# Side-chain changes in a nanobody modelled against TatC

The target was a protein from Alphaproteobacteria annotated as preprotein translocase subunit TatC, or possibly one domain of it. The site comprised helical surfaces around F49, V65 and K106–A117, together with loop residues including Q63, F120 and R121.

Target sequence: MKAERIDEASLRQLVESFYASVRADDRLGPIFNDAVDDWPAHIDRLVDFWSSVMLSSGRYKGQPVPVHMAHRDRITPDLFDHWLNLWSQTTDAVMVPAAAAALQDKAQRIAESLQLALFFRLGAPPVAGA

Starting nanobody (VHH): QVQLQESGGGLVQSGGSLRLSCAASRNLYNLLIAGWYRQAPGNQRELVASITSGGRTEYVDSVKGRFTISRDIAENTVYLQMNSLNPEDTAVYYCKGAWWNNDGHDFYWGKGTQVTVSS

Predicted complex (target, then binder):
Amino acid sequence: MKAERIDEASLRQLVESFYASVRADDRLGPIFNDAVDDWPAHIDRLVDFWSSVMLSSGRYKGQPVPVHMAHRDRITPDLFDHWLNLWSQTTDAVMVPAAAAALQDKAQRIAESLQLALFFRLGAPPVAGA
Amino acid sequence: QVQLQESGGGLVQSGGSLRLSCAASRNLYNLLIAGWYRQAPGNQRELVASITSGGRTEYVDSVKGRFTISRDIAENTVYLQMNSLNPEDTAVYYCKGAWWNNDGHDFYWGKGTQVTVSS
């Protein structure tokens, strides 16, 4: 059954479903499973992050850019695209269309910001959506 | 809001050096990328050098080997060391930075500092 609105419960369901897919994914799974020691705690932090982004809860106290920089040798632009595709599939499955679109838009913006920090080069095309 | 303030510009002889500073009103820890741009009279503003949060640097060909971008996280300052200056480097130099904001990023510009290289 799809969630009718974005709230703490539906975000937890989304995050749990999404990262189950990430962990099983041939490309993303090895990276995340190597990097994450305690999946329940990691899921809690991710729910805190998405709650802060979507609901302004203020619970996320981490710094996502330094975390991603620690793994920059394994992260590529096409891997971000793959991550976003999985996010879109999961949000479409878990949320009604308006909620899924809002979550997809937000993930796109976050991904663009992270890619700016990881991959910006003078000779490359500008990141879209600036 | 982030405020950027450049300093260190001035008049210098050809072959000389200057160091530009860009003091930020916000902690550099959440900085995604900073860059130095320049604009000579009659030209468009152009990117000169950039530095990412991880320290990766990029330069336009005309300044490679002469200019070095760096940052000091403790001082919340981005630098441009300019060596072997020539008159073609004469321009107003602008600092630009992008900071993480909860769910994305915003760009900010400094007001600029004049660099004049005499022959």
């Amino acid at each position: 059954m799809k969630a009718e609105r974005i709230d703490e419960a539906s975000l937890r369901q989304l995050v749990e479903s999404f990262y189950a897919s990430v962990r099983a994914d041939d490309r993303l799974g090895p990276i995340f499973n190597d990097a994450v020691d305690d999946w329940p705690a990691h899921i809690d932090r991710l729910v805190d992050f998405w709650s802060s982004v979507m609901l302004s809860s203020g619970r996320y106290k981490g710094q996502p850019v330094p975390v991603h920089m620690a793994h920059r040798d394994r992260i590529t632009p096409d891997l971000f695209d793959h991550w976003l595709n999985l996010w879109s599939q999961t949000t479409d499955a878990v949320m009604v269309p308006a909620a899924a679109a809002a979550l997809q838009d937000k993930a796109q913006r976050i991904a663009e910001s992270l890619q700016l920090a990881l991959f910006f080069r003078l000779g490359a095309p500008p990141v879209a959506g600036a | 809001q982030v405020q950027l303030q450049e300093s260190g510009g001035g008049l210098v002889q050809s072959g000389g050096s200057l160091r530009l500073s860009c003091a930020a009103s916000r902690n550099l820890y959440n900085l995604l990328i900073a860059g130095w741009y320049r604009q000579a009279p009659g030209n468009q503003r152009e990117l000169v050098a950039s530095i990412t949060s991880g320290g990766r640097t990029e330069y336009v060909d005309s300044v490679k080997g002469r200019f070095t971008i760096s940052r000091d996280i403790a001082e919340n300052t981005v630098y441009l060391q300019m060596n072997s200056l020539n008159p073609e480097d004469t321009a107003v130099y602008y600092c630009k930075g992008a900071w993480w904001n909860n769910d994305g990023h915003d760009f900010y510009w400094g007001k600029g500092t004049q660099v004049t290289v005499s022959s």

All structures and binding changes were computed from modelled interfaces, and none was measured. Residues were numbered sequentially along each chain, without an antibody numbering scheme. Each design made one change to the reference, meaning the best design so far, initially the starting nanobody.

## G104E

Binder G104, in CDR3, formed a backbone hydrogen bond with target S113. Changing it to glutamate decreased predicted affinity. No reliable pose emerged, suggesting that this position lacked room for the side chain or needed glycine's backbone freedom.

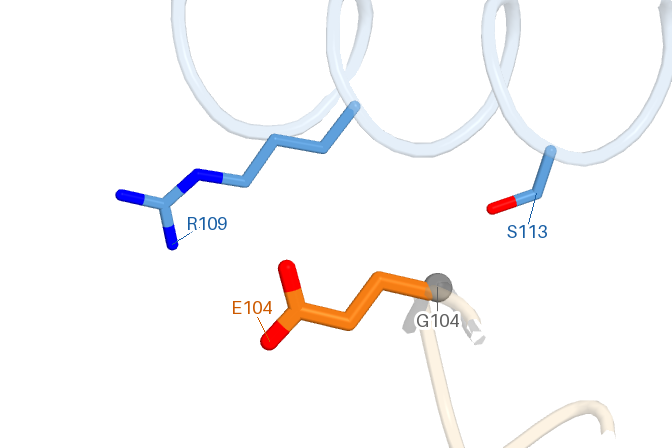
G104E near target R109 and S113, with the old side chain in gray, the new one in orange and target residues in blue. Dashes in these pictures mark polar contacts in a single prediction; the text follows the consensus of the predictions, so the two can differ.

## E58Y

In CDR2, binder E58 lay against target R121 and formed a salt bridge with it. Predicted affinity was essentially unchanged with tyrosine, and the reference stood. Y58 rested on target F120, while binder K96 gained contact with target L122. These contacts may have offset the lost charge pair.

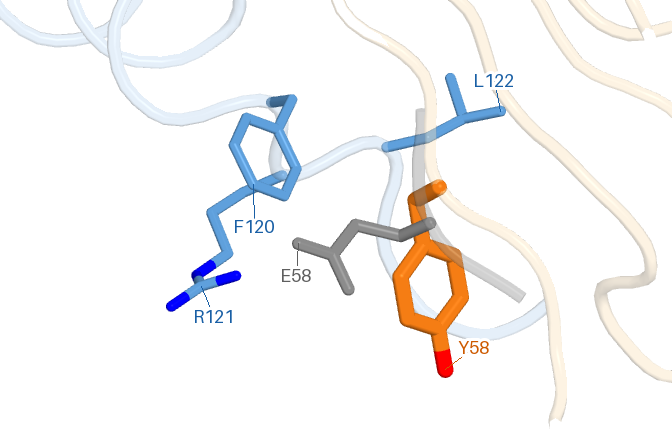
E58Y with target F120, R121 and L122.

## Y29G

Binder Y29, in CDR1, leaned on target Q63 and hydrogen-bonded to it. Glycine left predicted affinity about level and was not adopted. G29 only grazed target Q63 and P66, so the tyrosine's contacts apparently contributed little.

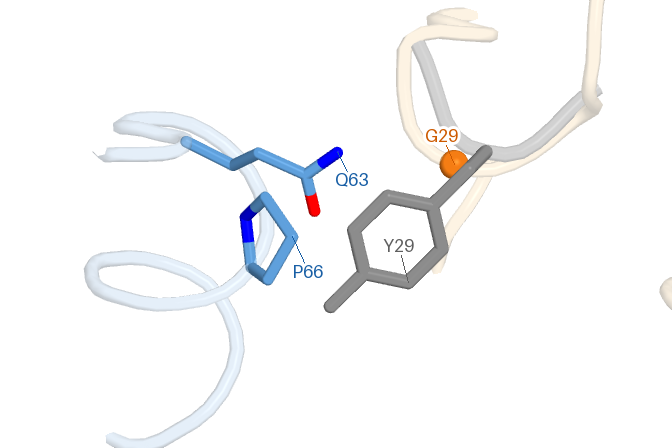
Y29G with target Q63 and P66.

## R56G

The positive charge of binder R56, in CDR2, sat close to that of target R121. With glycine, predicted affinity increased, and this design became the reference. G56 hardly reached target F120, but binder R45 and K96 gained contacts with target P125 and L122, respectively. Removing the repulsion probably let this stretch of the target settle against the nanobody.

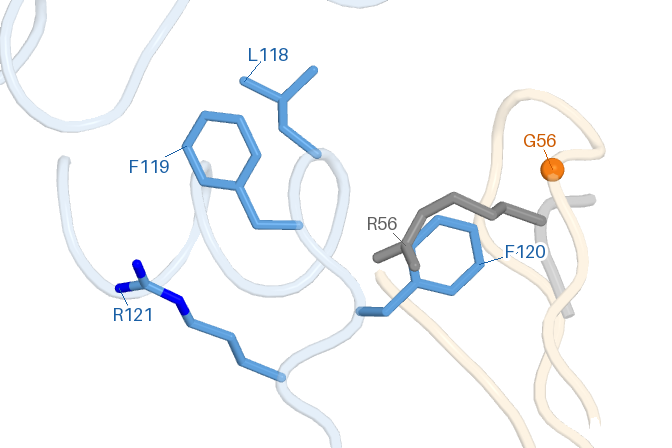
R56G beside target L118, F119, F120 and R121.

## T52N

Binder T52, also in CDR2, rested against target A117 and F120. Asparagine increased predicted affinity and was carried forward alongside G56. N52 kept both contacts and added a hydrogen bond to the A117 backbone. Its amide, reaching farther than threonine's hydroxyl, likely supplied a polar partner without crowding the site.

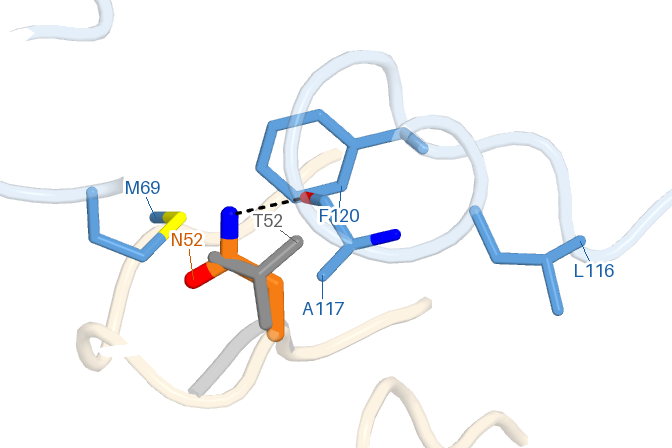
T52N among target M69, L116, A117 and F120.

## W100R

In CDR3, binder W100 nestled against target F49, P64, I110 and S113. Predicted affinity decreased sharply when it became arginine. The complex could not be modelled with confidence, plausibly because a flexible, charged side chain could not replace a broad ring in this largely hydrophobic pocket.

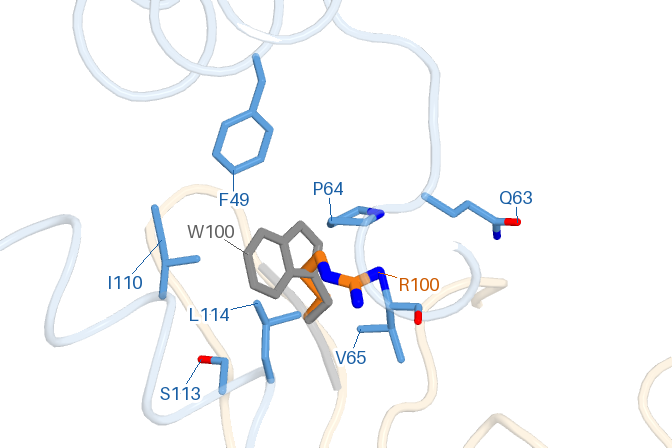
W100R laid onto the earlier design's pose, with target F49, P64, I110 and S113 among the surrounding residues.

## Y29F

In the current reference, binder Y29 only brushed target Q63. Phenylalanine made no appreciable difference to predicted affinity, and tyrosine stayed. F29 touched Q63 just as lightly, suggesting that the hydroxyl was dispensable.

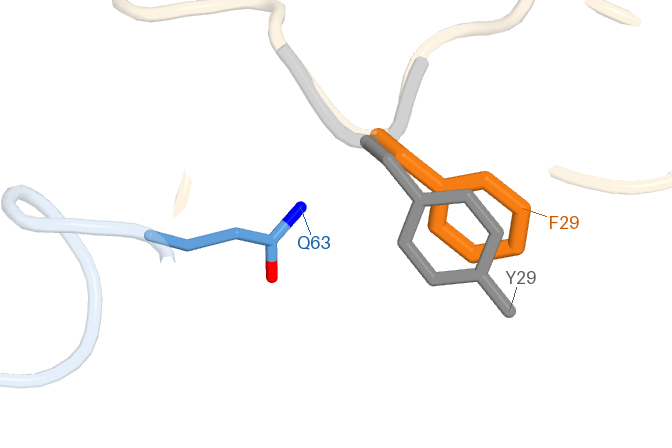
Y29F next to target Q63.

## E58D

Binder E58 now lay against target F120. Shortening it to aspartate caused a large decrease in predicted affinity. D58 contacted target L122 and hydrogen-bonded to its backbone, and binder L47 also met L122. However, binder N52 lost its packing against target A117 and F120, and binder K96 lost L122. The shorter side chain seemed to favor a rearrangement that cost more than the new bond provided.

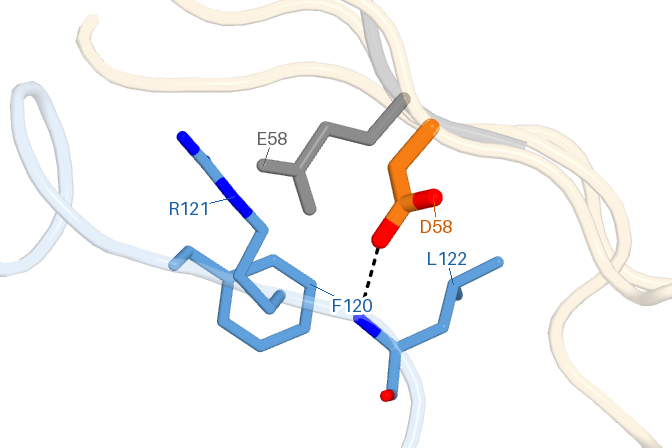
E58D with target F120, R121 and L122.

## Y29S

Serine was next substituted for binder Y29, which had marginal contact with target Q63. Predicted affinity again held steady, leaving the reference in place. S29 also skimmed Q63, and together with the glycine and phenylalanine designs it suggested that side-chain size mattered little here.

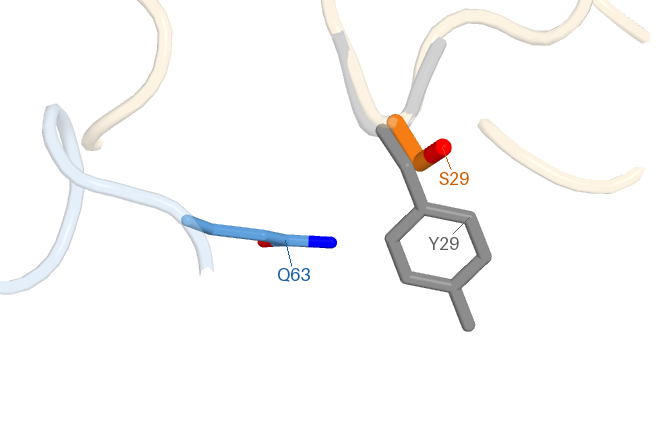
Y29S next to target Q63.

## N52Y

Binder N52 touched target A117 and F120 and hydrogen-bonded to the A117 backbone. Tyrosine brought a steep decrease in predicted affinity. No dependable pose was found. The ring was probably too bulky for a space that accommodated threonine and asparagine, and the amide's bond was necessarily lost.

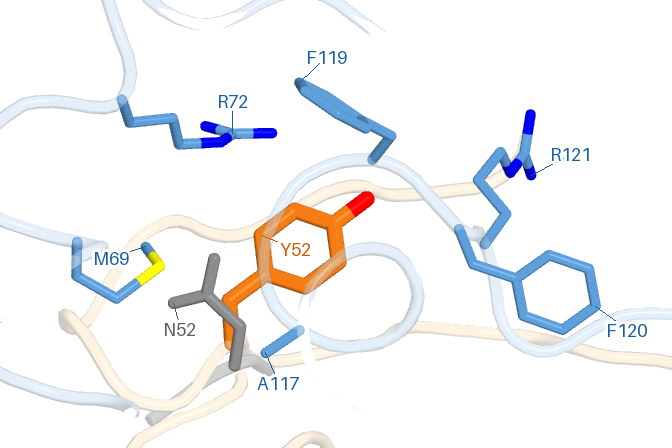
N52Y near target M69, R72, A117 and F120.

## H105Q

Binder H105, in CDR3, lay along target E112, S113 and L116, making both backbone and side-chain hydrogen bonds with S113. On changing it to glutamine, predicted affinity decreased greatly. The binding pose became uncertain. Although glutamine can form hydrogen bonds, it presumably could not reproduce the flat ring's fit against the helix.

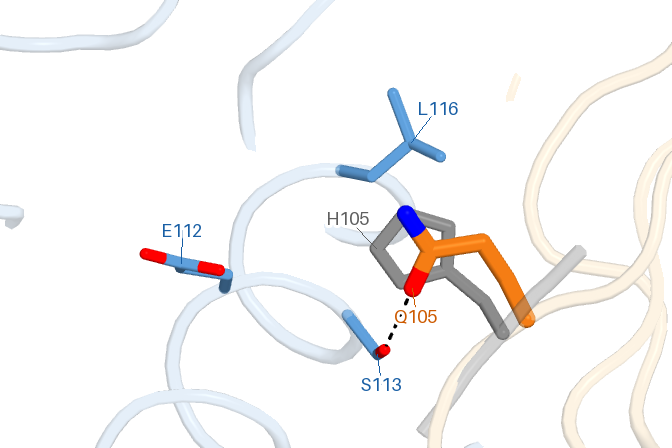
H105Q against target E112, S113 and L116.

## N102G

Binder N102, in CDR3, made only glancing contact with target S52 and V53. Predicted affinity increased with glycine, which joined G56 and N52 in the new reference. G102 was scarcely in touch with target F49 and V53, so contacts did not explain the gain. Glycine may have eased the loop's turn between binder W100 and D103.

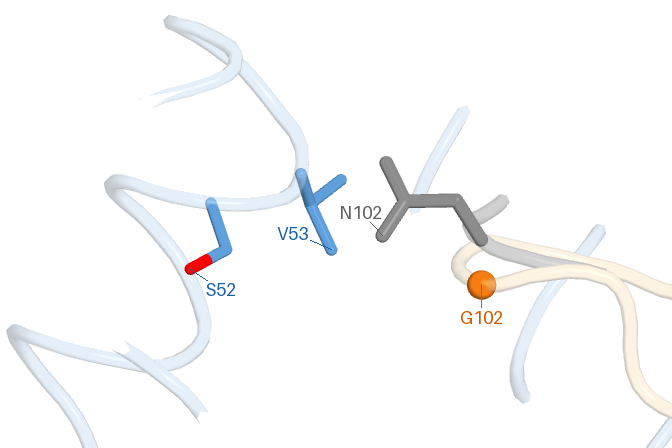
N102G near target S52 and V53.

## E58K

Binder E58, still resting on target F120, was changed to lysine. The charge reversal left predicted affinity much the same and was not retained. K58 kept the F120 contact, although binder N30 lost a hydrogen bond to target Q63. Reaching F120 appeared to matter more here than carrying a negative charge.

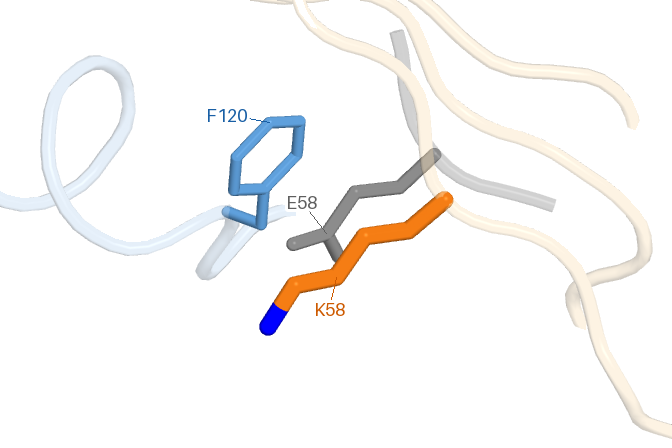
E58K beside target F120.

## F107R

In CDR3, binder F107 covered target L116 and L122. Arginine produced no clear shift in predicted affinity, so phenylalanine remained. R107 made only faint contact with L116. The lost packing may have been cheap because binder I33 also contacted both leucines in the reference.

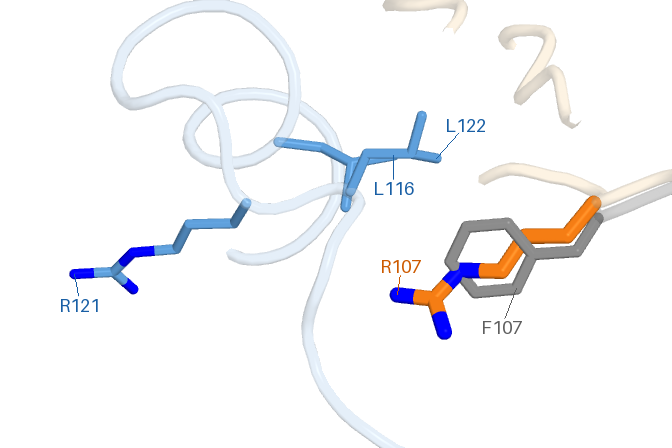
F107R with target L116, R121 and L122.

## E58Y revisited

Tyrosine was tried at binder E58 in the current reference, where the glutamate contacted target F120. This time predicted affinity decreased. Y58 touched target F120 and A124, and the bond between binder N30 and target Q63 disappeared. E58K had lost that bond without penalty, so it did not explain the result. The intervening changes may have left the interface less accommodating to a ring.

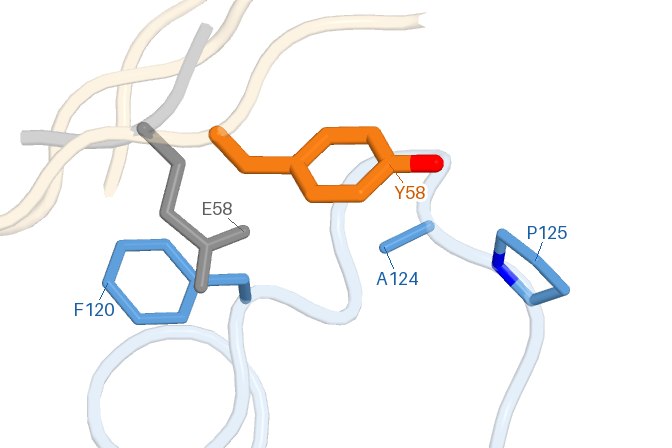
E58Y with target F120, A124 and P125.

## G35L

Binder G35, at the end of CDR1, lay just within reach of target L122. Leucine decreased predicted affinity. L35 and binder S50 gained contact with target F120, binder Y29 with target P66, and binder E58 with target L122. Meanwhile, binder I33 and Y37 lost their packing against L122, and Y37 its hydrogen bond to that residue's backbone. The added bulk likely displaced L122 from a better position.

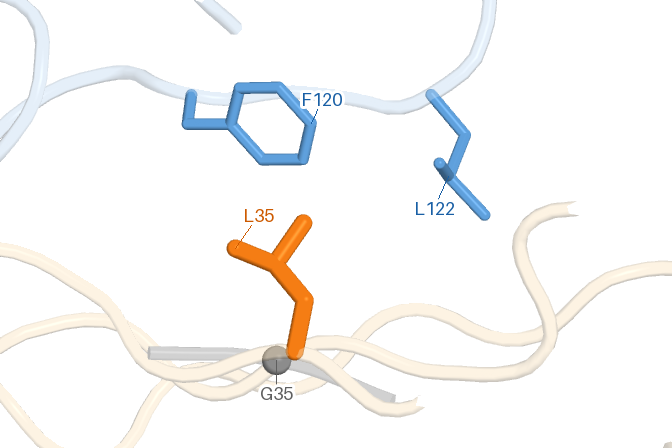
G35L near target F120 and L122.

## D103E

Binder D103, in CDR3, touched target V53 and K106 and formed salt bridges with K106 and R109. Predicted affinity stayed comparable with glutamate, and aspartate was kept. E103 retained the V53 contact and the K106 bridge but not the R109 bridge, suggesting that either acid could serve this basic patch.

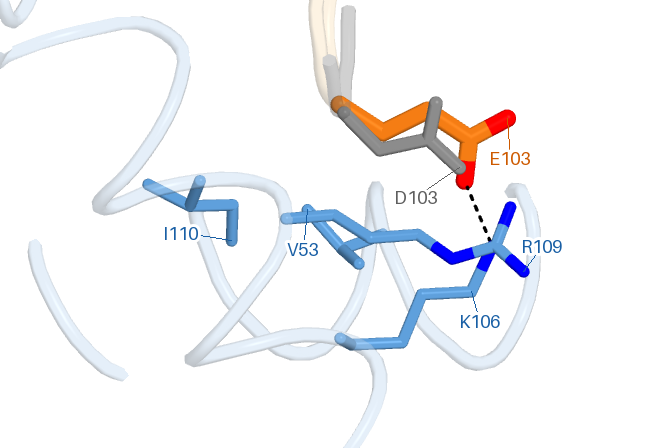
D103E with target V53, K106, R109 and I110.

## L32I

In CDR1, binder L32 sat against target V65, S113 and A117. Its isomer isoleucine had little effect on predicted affinity and did not replace it. I32 kept V65 and A117 and traded S113 for L116, apparently an even exchange on this mostly nonpolar surface.

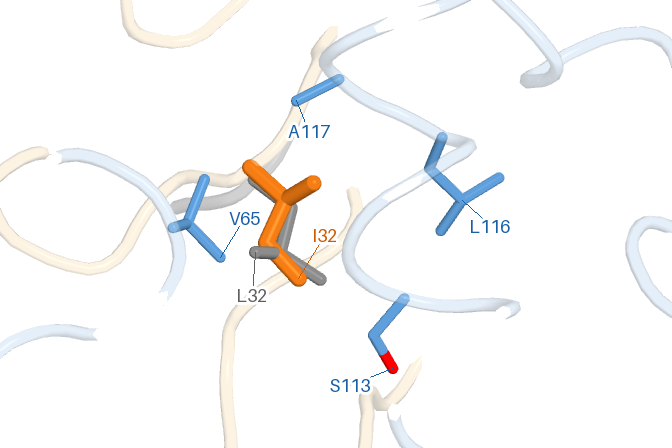
L32I among target V65, S113, L116 and A117.

## Final design and target preferences

The best design carried R56G, T52N and N102G. Its predicted affinity increased greatly over the starting nanobody's, and its interface was modelled with confidence.

Final sequence: QVQLQESGGGLVQSGGSLRLSCAASRNLYNLLIAGWYRQAPGNQRELVASINSGGGTEYVDSVKGRFTISRDIAENTVYLQMNSLNPEDTAVYYCKGAWWNGDGHDFYWGKGTQVTVSS

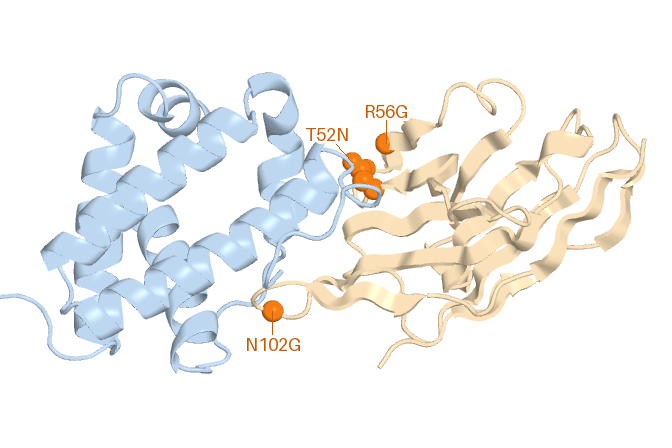
The final complex, with the target in pale blue, the binder in pale orange and the side chains that differ from the start as orange spheres.

The predictions favored three anchors on the binder: the broad ring of W100 in the pocket of target F49, P64 and I110; H105 against target S113 and L116; and a compact amide at position 52, bonded to the target A117 backbone. They also favored glycine at binder positions 56, 102 and 104, and at 35, where it appeared to leave room for target L122 to meet binder I33 and Y37.

Either acid suited binder position 103 near target K106, and either leucine or isoleucine suited position 32. Position 58 did best with a long, flexible side chain of either charge reaching target F120. Position 29 tolerated every change tried, and 107 accepted arginine.

The predictions disfavored arginine at binder position 56, beside target R121, or in place of W100. They likewise argued against added bulk at binder positions 35, 52 and 104, glutamine at 105, and aspartate or, in the final background, tyrosine at 58.